Q: What is the starting design, and how does it sit on its target?

A: It is a 64-residue minibinder for prefoldin subunit beta from Dacini.

Target: MDQKPQIYSKYAILTRTTELRMHTSAEVPCDRSTEVQTFTMVGGTLIKMFQTKVPVEIAGSRNMSTVQILDLVHHKPIYENLYECPQDNLLKVSETLWPYVIAIMEPERRLQLVKKIEHCKWIIYLKINDLVRVSGAAFGKKSIYYDCIIRYIGNVAELYPVGYVFGLELLV

Starting binder: MIELLSEKKVTADGEEYDRFIFKVTDDDGKERKVLMLVNKDGRAFLFMTPLDDKPPVVLFKRKR

Computed backbone of the complex, before any changes:
């Protein structure tokens, strides 16, 4: 009874700064200035997408997605609310890549990573015991590189609250 | 620029390490954190996230 569920990525990040409008009341929409709550979120904000049917306008089709904000780092818990987001402002992130993306605290850096398709492919194929070369830039060493063996891939709460980091044994 | 944020001794699997957490600021002013373990023999382990140019580091051994 082991069925293959149709699983699609539900994770995304914003591609650009986006105003997200929350639906909290079903009042008459003739006065948008009285809408209940909107948030402007920067590119790289962590998003969970939900599958919804969004009507497509014939003249200027603009697909909207219902989303939840997953950015746990910055503001009070707004993650339980739902918002409407243009699909063009979303960049889907696979479940395999997601743990690496959420470990990056700065939204701009998340976006830089996700846009580098070949780099992302390289990251998800790294395994324990792989030999890798790491730049010494993190320690102020100019173009020095260190050969390392990956000994750990996973969460390290003392360093970052969520997501994956790589643990590297430096070879002398 | 490298700033030491934390330094302490830790023990994992019967081995003692000096544990450092650094804040590294690049020439563009962007900041990142790096964790380093150094054992008594001078072997070093780095822990870092996949950034825009290079991966990365471990805190080793999830204890059972």
């Amino acid at each position: 009874m082991d069925q293959k569920p149709q699983i699609y990525s539900k994770y995304a990040i914003l591609t650009r700064t986006t105003e997200l409008r929350m639906h909290t009341s079903a009042e008459v929409p003739c006065d948008r200035s009285t809408e209940v709550q909107t948030f402007t979120m920067v590119g790289g904000t962590l998003i969970k997408m939900f599958q919804t049917k969004v009507p497509v306008e014939i003249a200027g089709s603009r697909n909207m997605s219902t989303v939840q904000i997953l950015d746990l780092v910055h503001h009070k818990p707004i993650y339980e609310n739902l918002y409407e987001c243009p699909q063009d402002n979303l960049l889907k992130v696979s479940e395999t890549l997601w743990p690496y993306v959420i470990a990056i605290m700065e939204p701009e850096r998340r976006l830089q990573l996700v846009k580098k398709i070949e780099h992302c492919k390289w990251i998800i194929y790294l395994k324990i015991n792989d030999l890798v070369r790491v730049s010494g830039a993190a320690f102020g060493k100019k173009s020095i590189y260190y050969d390392c063996i990956i000994r750990y891939i996973g969460n390290v709460a003392e360093l970052y609250p969520v997501g994956y980091v790589f643990g590297l044994e430096l070879l002398v | 620029m490298i700033e030491l944020l934390s330094e302490k001794k830790v023990t994992a699997d019967g081995e003692e390490y000096d544990r450092f957490i650094f804040k590294v600021t690049d020439d563009d002013g962007k900041e990142r954190k790096v964790l380093m373990l150094v054992n008594k023999d001078g072997r070093a382990f780095l822990f870092m996230t996949p950034l825009d140019d290079k991966p990365p580091v471990v805190l080793f051994k999830r204890k059972r």

The models give it no reliable placement. All structures and binding effects here are computed predictions, not measurements.

Q: What happens to predicted affinity when Lys33Arg/Leu46Phe/Val58Ala enters the binder?

A: It falls. These replacements, in strands 3, 4 and 5, keep a positive charge, enlarge one hydrophobic side chain and shrink another. Neither version docks reliably, so contacts offer no explanation.

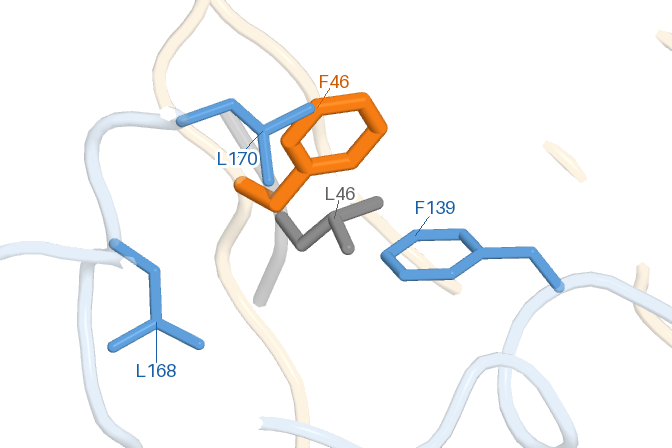
Leu46Phe near target Phe139, Leu168 and Leu170, with the old side chain gray, the new orange and target residues blue. Each close-up shows one of several predicted models, with close polar atoms joined by dashes; the discussion ignores those that don't recur across predictions.

Q: Would Arg43Ile/Leu51Arg be a step backward?

A: Yes, predicted binding worsens. Strand 4 loses a positive charge and the following loop gains one. Placement stays uncertain, leaving the cause open.

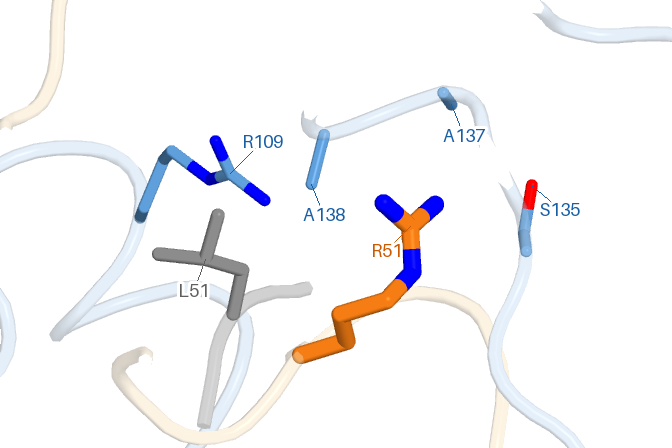
Leu51Arg with target Arg109, Ser135, Ala137 and Ala138.

Q: Does the Pro55Gly/Phe60Tyr mutant bind more tightly than the best design so far?

A: Yes, it is predicted to, and both replacements carry forward. A defined pose emerges, with Tyr60 in strand 5 grazing target Leu131 and Val132. Gly55 makes no lasting contact, but may let its loop relax. Either could be responsible.

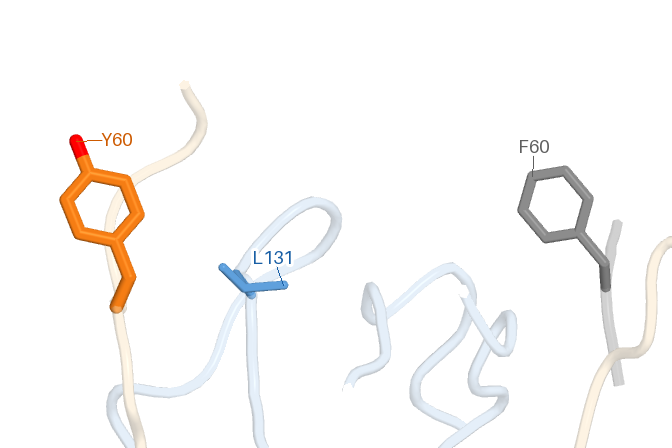
Phe60Tyr near target Leu131, with the old binder laid onto the new pose.

Q: Does Met48Pro/Leu51Lys still hold on as well?

A: No, its predicted grip is far weaker, and the pose dissolves. Met48 in strand 4 lay against target Val134 and Leu168 and paired backbones with Phe166, while Leu51's backbone hydrogen-bonded to target His119. Proline lacks an amide hydrogen and may disrupt the pairing, though lysine could also contribute.

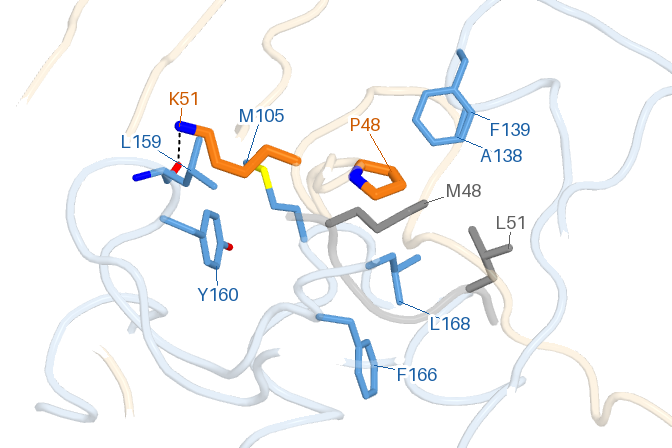
Met48Pro/Leu51Lys with target residues including Phe166 and Leu168.

Q: What does Ile2Glu/Arg19Leu do to affinity?

A: Predicted affinity drops sharply, with no dependable pose. Ile2 in strand 1 rested on target Phe139, and Arg19 in strand 2 formed a salt bridge with target Glu158. Both replacements plausibly mismatch their partners: charge beside an aromatic ring, hydrocarbon beside an acid.

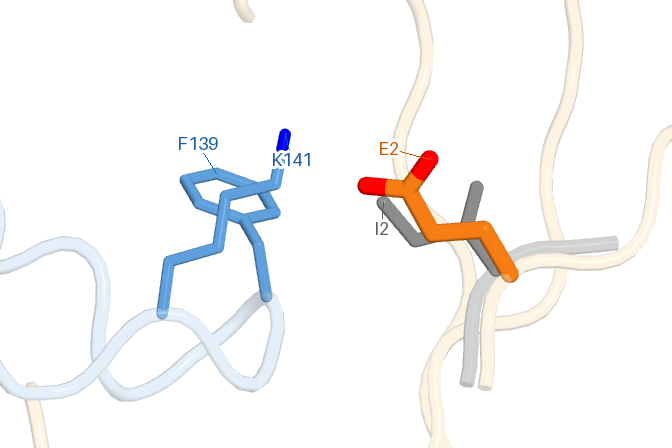
Ile2Glu with target Phe139 and Lys141.

Q: Would Ala44Trp/Leu46Gln set the binder back?

A: Yes, badly, in the predictions, and the placement is lost. These strand 4 residues paired backbones with target Leu170 and Leu168, respectively, and Leu46 also leaned on Leu170. Tryptophan may crowd the pairing, or polar glutamine may suit the leucines poorly.

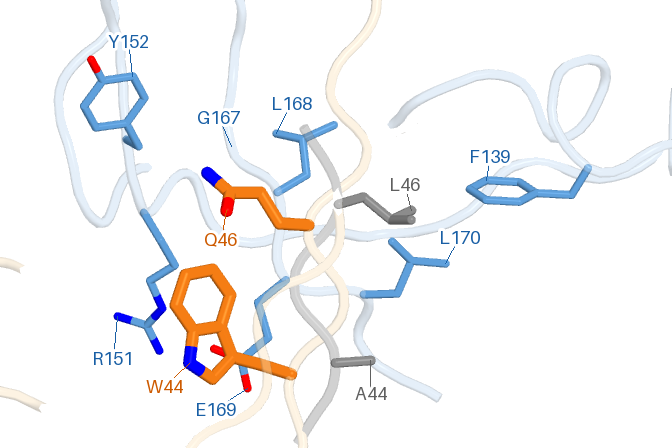
Ala44Trp/Leu46Gln with target residues including Leu168 and Leu170.

Q: Does Met36Leu/Thr49Pro/Leu51Val bind more tightly?

A: Yes, in the models, and it becomes the best design so far. Leu36 in strand 3 brushes target Leu170, where methionine had no stable contact. In the loop, Pro49 keeps threonine's contact with target Tyr160 but not Ala103, and Val51 trades the His119 hydrogen bond for a light touch on target Leu113. Binder Val34 also reaches target Phe139. Proline may stiffen the loop usefully, but no replacement is tested alone.

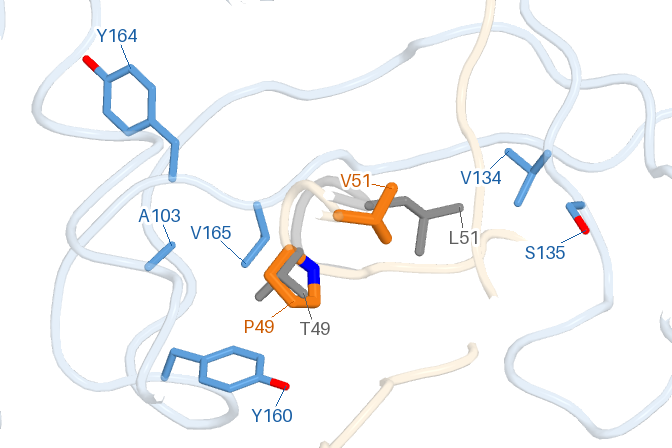
Thr49Pro/Leu51Val with target residues including Ala103 and Tyr160.

Q: Does Met48Gln/Arg62Trp hold on as well as that?

A: No, far less well by prediction, with no settled pose. Glutamine puts a polar group where Met48 met target Val134 and Leu168. Arg62, in the tail, paired backbones with target Leu131 and, despite nearby Arg133, formed a salt bridge with Asp147 that tryptophan cannot make. Either change could matter.

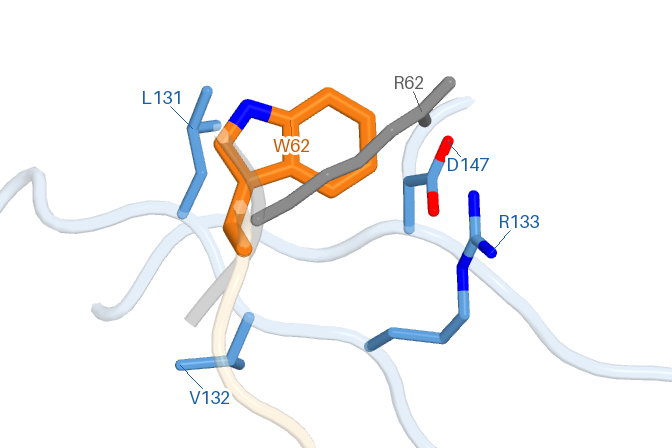
Arg62Trp with target Leu131, Val132, Arg133 and Asp147.

Q: How does affinity respond to Phe45Met/Pro50Arg?

A: It is predicted to fall steeply, and docking becomes uncertain. Phe45 in strand 4 lay across target Arg151 and Glu169, and loop residue Pro50 nestled against target Tyr100 and Phe166. Flexible chains probably replace these rings poorly.

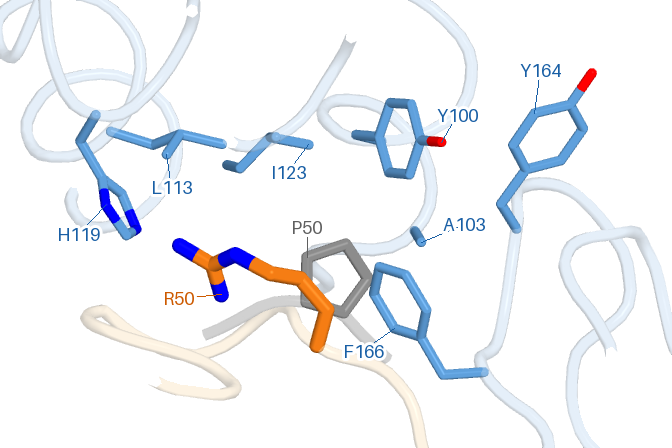
Pro50Arg with target residues including Tyr100 and Phe166.

Q: Would Asp53Ser/Tyr60Ile be a step backward?

A: No, more like standing still in the predictions, and it is not kept. Ser53 loses a faint loop contact with target Gln112. Tyr60 lay against target Trp122 and Arg133, whereas isoleucine only skims Leu131 through Arg133. Backbone pairing with Arg133 shifts to binder Val58, perhaps offsetting losses that include the salt bridge from binder Lys61 to target Asp130.

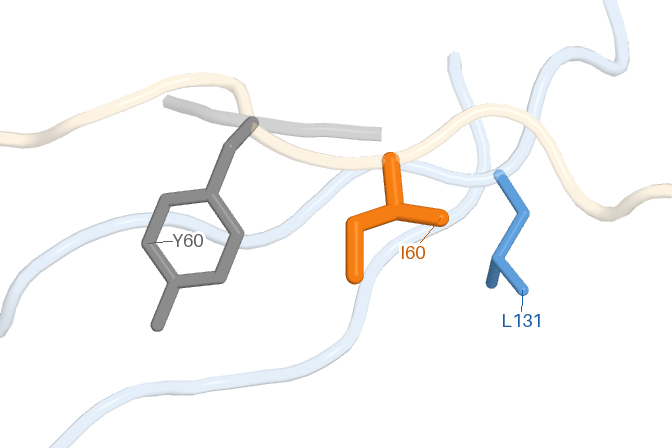
Tyr60Ile near target Leu131, with the old binder laid onto the new pose.

Q: Does Asp26Glu/Ala44Met bind more tightly?

A: No, just as tightly in the models, so it is set aside. Glu26 in strand 2 loses a marginal contact with target Arg109. Met44 preserves alanine's pairing and packing with target Leu170, suggesting room for a longer, flexible chain.

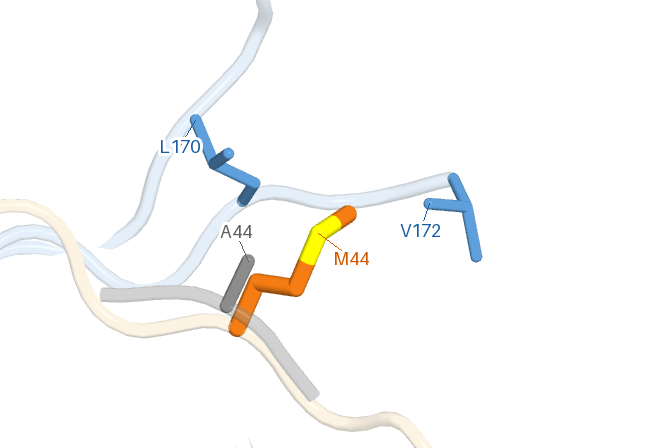
Ala44Met with target Leu170 and Val172.

Q: Does Arg19Lys/Val58Tyr hold on as well as before?

A: Yes, about as well by prediction, without displacing the best design so far. Lysine keeps the salt bridge to target Glu158, so charge seems to be what counts. Tyr58 stays against target Ser135 and adds a backbone hydrogen bond there, to no clear benefit.

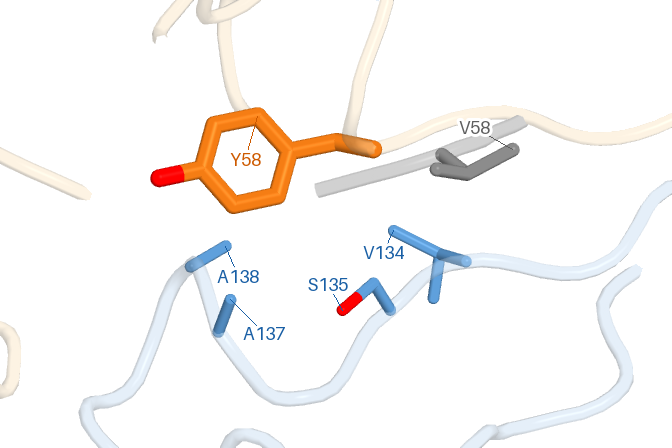
Val58Tyr with target Val134, Ser135, Ala137 and Ala138.

Q: What happens to affinity with Ile2Met/Val51Ile/Val58Ile?

A: Predicted affinity holds steady, and nothing carries forward. Met2 meets target Phe139 more fully, Ile51 reaches Leu113 and Ile123, and Ile58 moves from Ser135 to Trp122, Val132 and Phe166. Binder Met48 loses target Val134, which may cancel these hydrophobic gains.

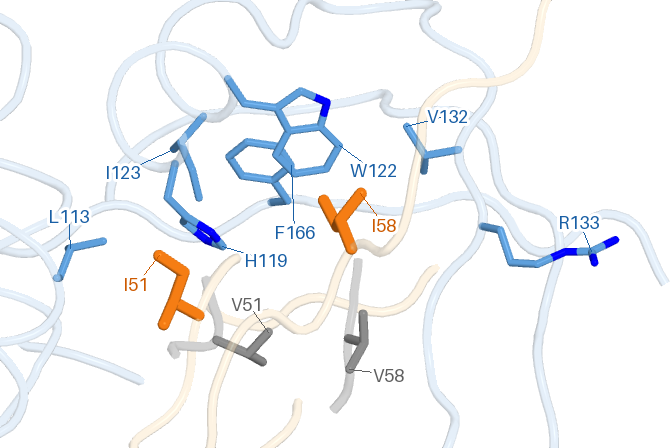
Val51Ile/Val58Ile with target residues including Leu113, Trp122 and Phe166, the old binder laid onto the new pose.

Q: Would Phe47Tyr/Pro56Gly cost anything?

A: No, predicted binding is about level, and the mutant is not kept. Tyr47 in strand 4 covers target Tyr152, Val165 and Gly167 as phenylalanine did, so its hydroxyl apparently adds little. Loop position 56 has no persistent contact either way.

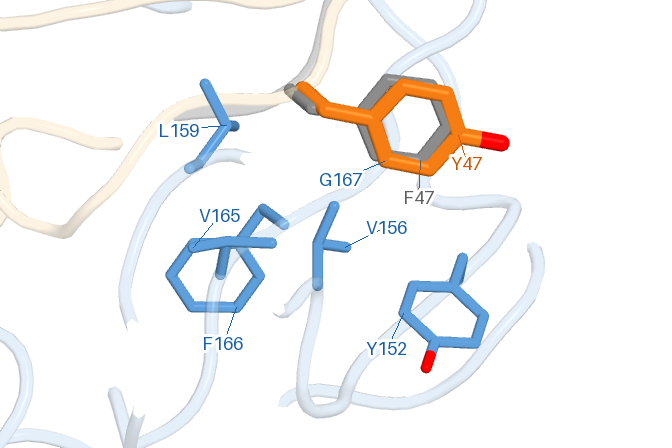
Phe47Tyr with target residues including Tyr152, Val165 and Gly167.

Q: Does Arg43Ile/Pro49Ser bind more tightly?

A: No, it is predicted to bind far less tightly, with no trustworthy pose. Arg43 formed a salt bridge with target Glu169, although close to Arg151, and Pro49 rested on target Tyr160. Isoleucine removes the charge and serine may loosen the loop. Both mutants carrying Arg43Ile fare worse, but neither isolates it.

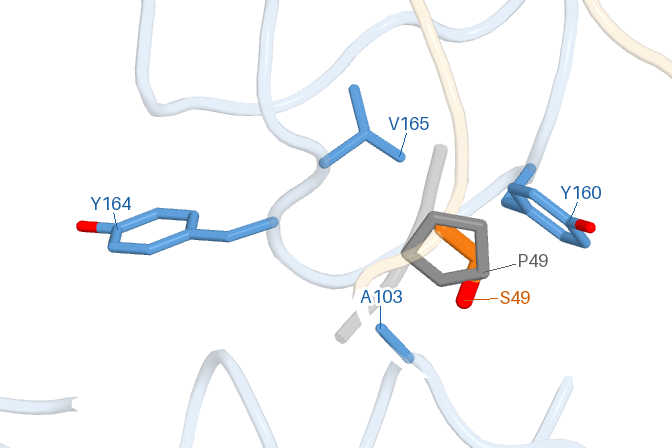
Pro49Ser with target Ala103, Tyr160, Tyr164 and Val165.

Q: Does Asp52Val/Asp53Gly hold on as well?

A: Yes, and even better in the models, so both replacements stay. The loop aspartates only grazed target Arg109 and Gln112. Now Val52 meets target Ala138, and Gly53's backbone hydrogen-bonds to Arg109. Binder Asp28 and Arg32 gain salt bridges with target Arg109 and Glu106, respectively. Shedding charge may let the loop settle closer.

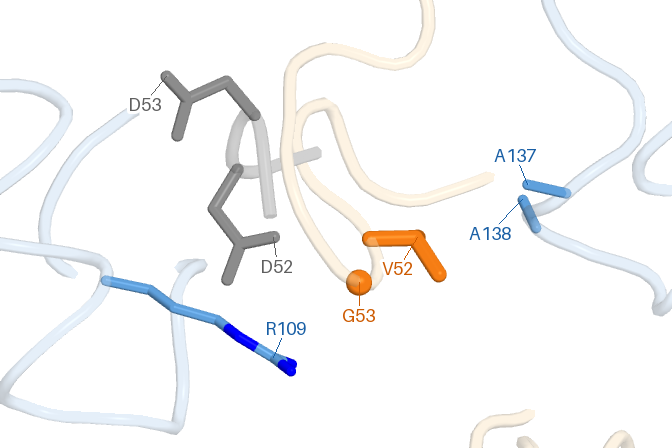
Asp52Val/Asp53Gly with target Arg109, Ala137 and Ala138, the old binder laid onto the new pose.

Q: What does Leu59Ile/Lys61Pro do to affinity?

A: Predicted affinity falls. Leu59 in strand 5 paired backbones with target Arg133 and touched Val134, Ser135 and Tyr145, whereas isoleucine faces Trp122, Val132 and Phe166. Pro61 touches target Trp122 but gives up lysine's Leu126 contact and Asp130 salt bridge. Binder Arg62 also loses its pairing with target Leu131, so proline may distort the tail.

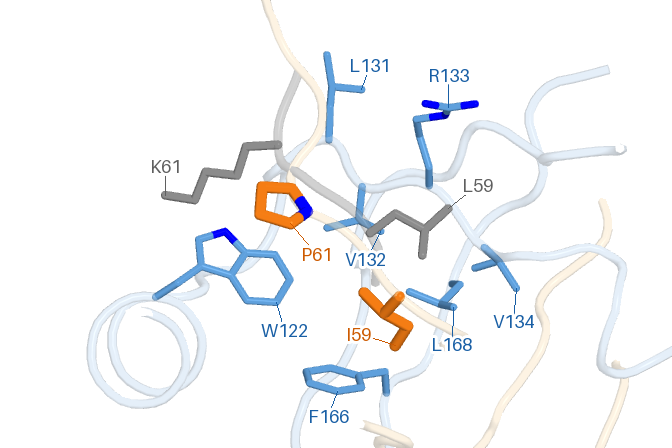
Leu59Ile/Lys61Pro with target residues including Trp122, Val132 and Phe166.

Q: Would Arg32Met/Leu59Ile be a step backward?

A: No, a predicted step forward, and both are kept. Met32 in strand 3 skims target Tyr160, shedding arginine's salt bridge with Glu106 but also its likely repulsion from Arg109. Ile59 again leaves the Arg133 pairing and nestles among target Trp122, Val132, Phe166 and Leu168. Binder Val52 gains target His119 and Ile123, and Val58 pairs with target Ser135. Better hydrophobic burial may explain the gain, and suspicion for the previous loss shifts toward Lys61Pro.

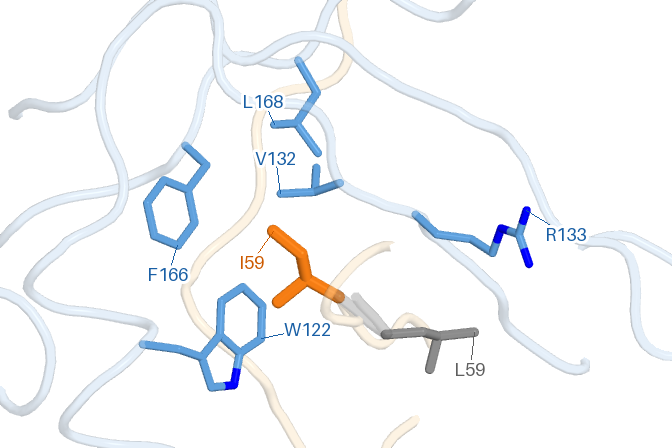
Leu59Ile with target Trp122, Val132, Arg133, Phe166 and Leu168, the old binder laid onto the new pose.

Q: Does Arg19Lys/Val52Asp/Lys61Pro bind more tightly?

A: No, less tightly by prediction. Lys19 retains the salt bridge to target Glu158, and Pro61 touches Trp122 as lysine now does. Val52 sat among target Leu113, His119, Trp122 and Ile123, whereas aspartate merely brushes Arg109. That lost packing is a plausible cause, though proline may share the blame.

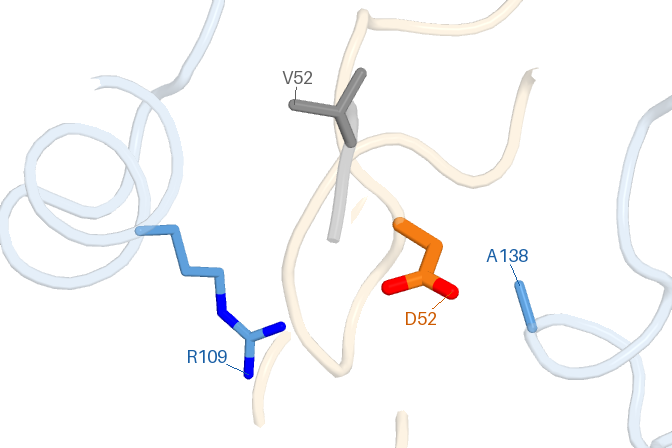
Val52Asp with target Arg109 and Ala138, the old binder laid onto the new pose.

Q: Which design is best overall?

A: The one carrying Arg32Met/Met36Leu/Thr49Pro/Leu51Val/Asp52Val/Asp53Gly/Pro55Gly/Leu59Ile/Phe60Tyr. It has a confidently modelled interface and far better predicted binding than the start.

Final binder: MIELLSEKKVTADGEEYDRFIFKVTDDDGKEMKVLLLVNKDGRAFLFMPPVVGKGPVVIYKRKR

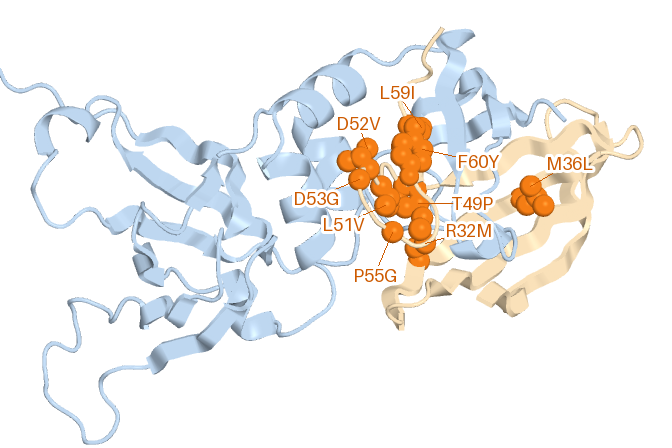
The final complex, target pale blue and binder pale orange, with side chains that differ from the start as orange spheres.

Q: What does this target want from a binder?

A: The predictions favor backbone pairing along its strands: binder positions 44, 46 and 48 with target Leu170, Leu168 and Phe166, and positions 58 and 60 with Ser135 and Arg133.

Around that frame they favor aromatic rings at binder 45 and 47, hydrophobic chains at 46 and 48, and prolines at 49 and 50 against target Tyr160 and Tyr100. Branched hydrophobic residues at 52 and 59 suit the patch around target Trp122. Positive charges at 19, 43 and 62 meet target Glu158, Glu169 and Asp147.

They disfavor removing those charges, adding charge at 2 or 50 through 52, glutamine at 46 or 48, tryptophan at 44, and proline at 48 or 61. Because every mutant combines replacements, each of these preferences remains an inference.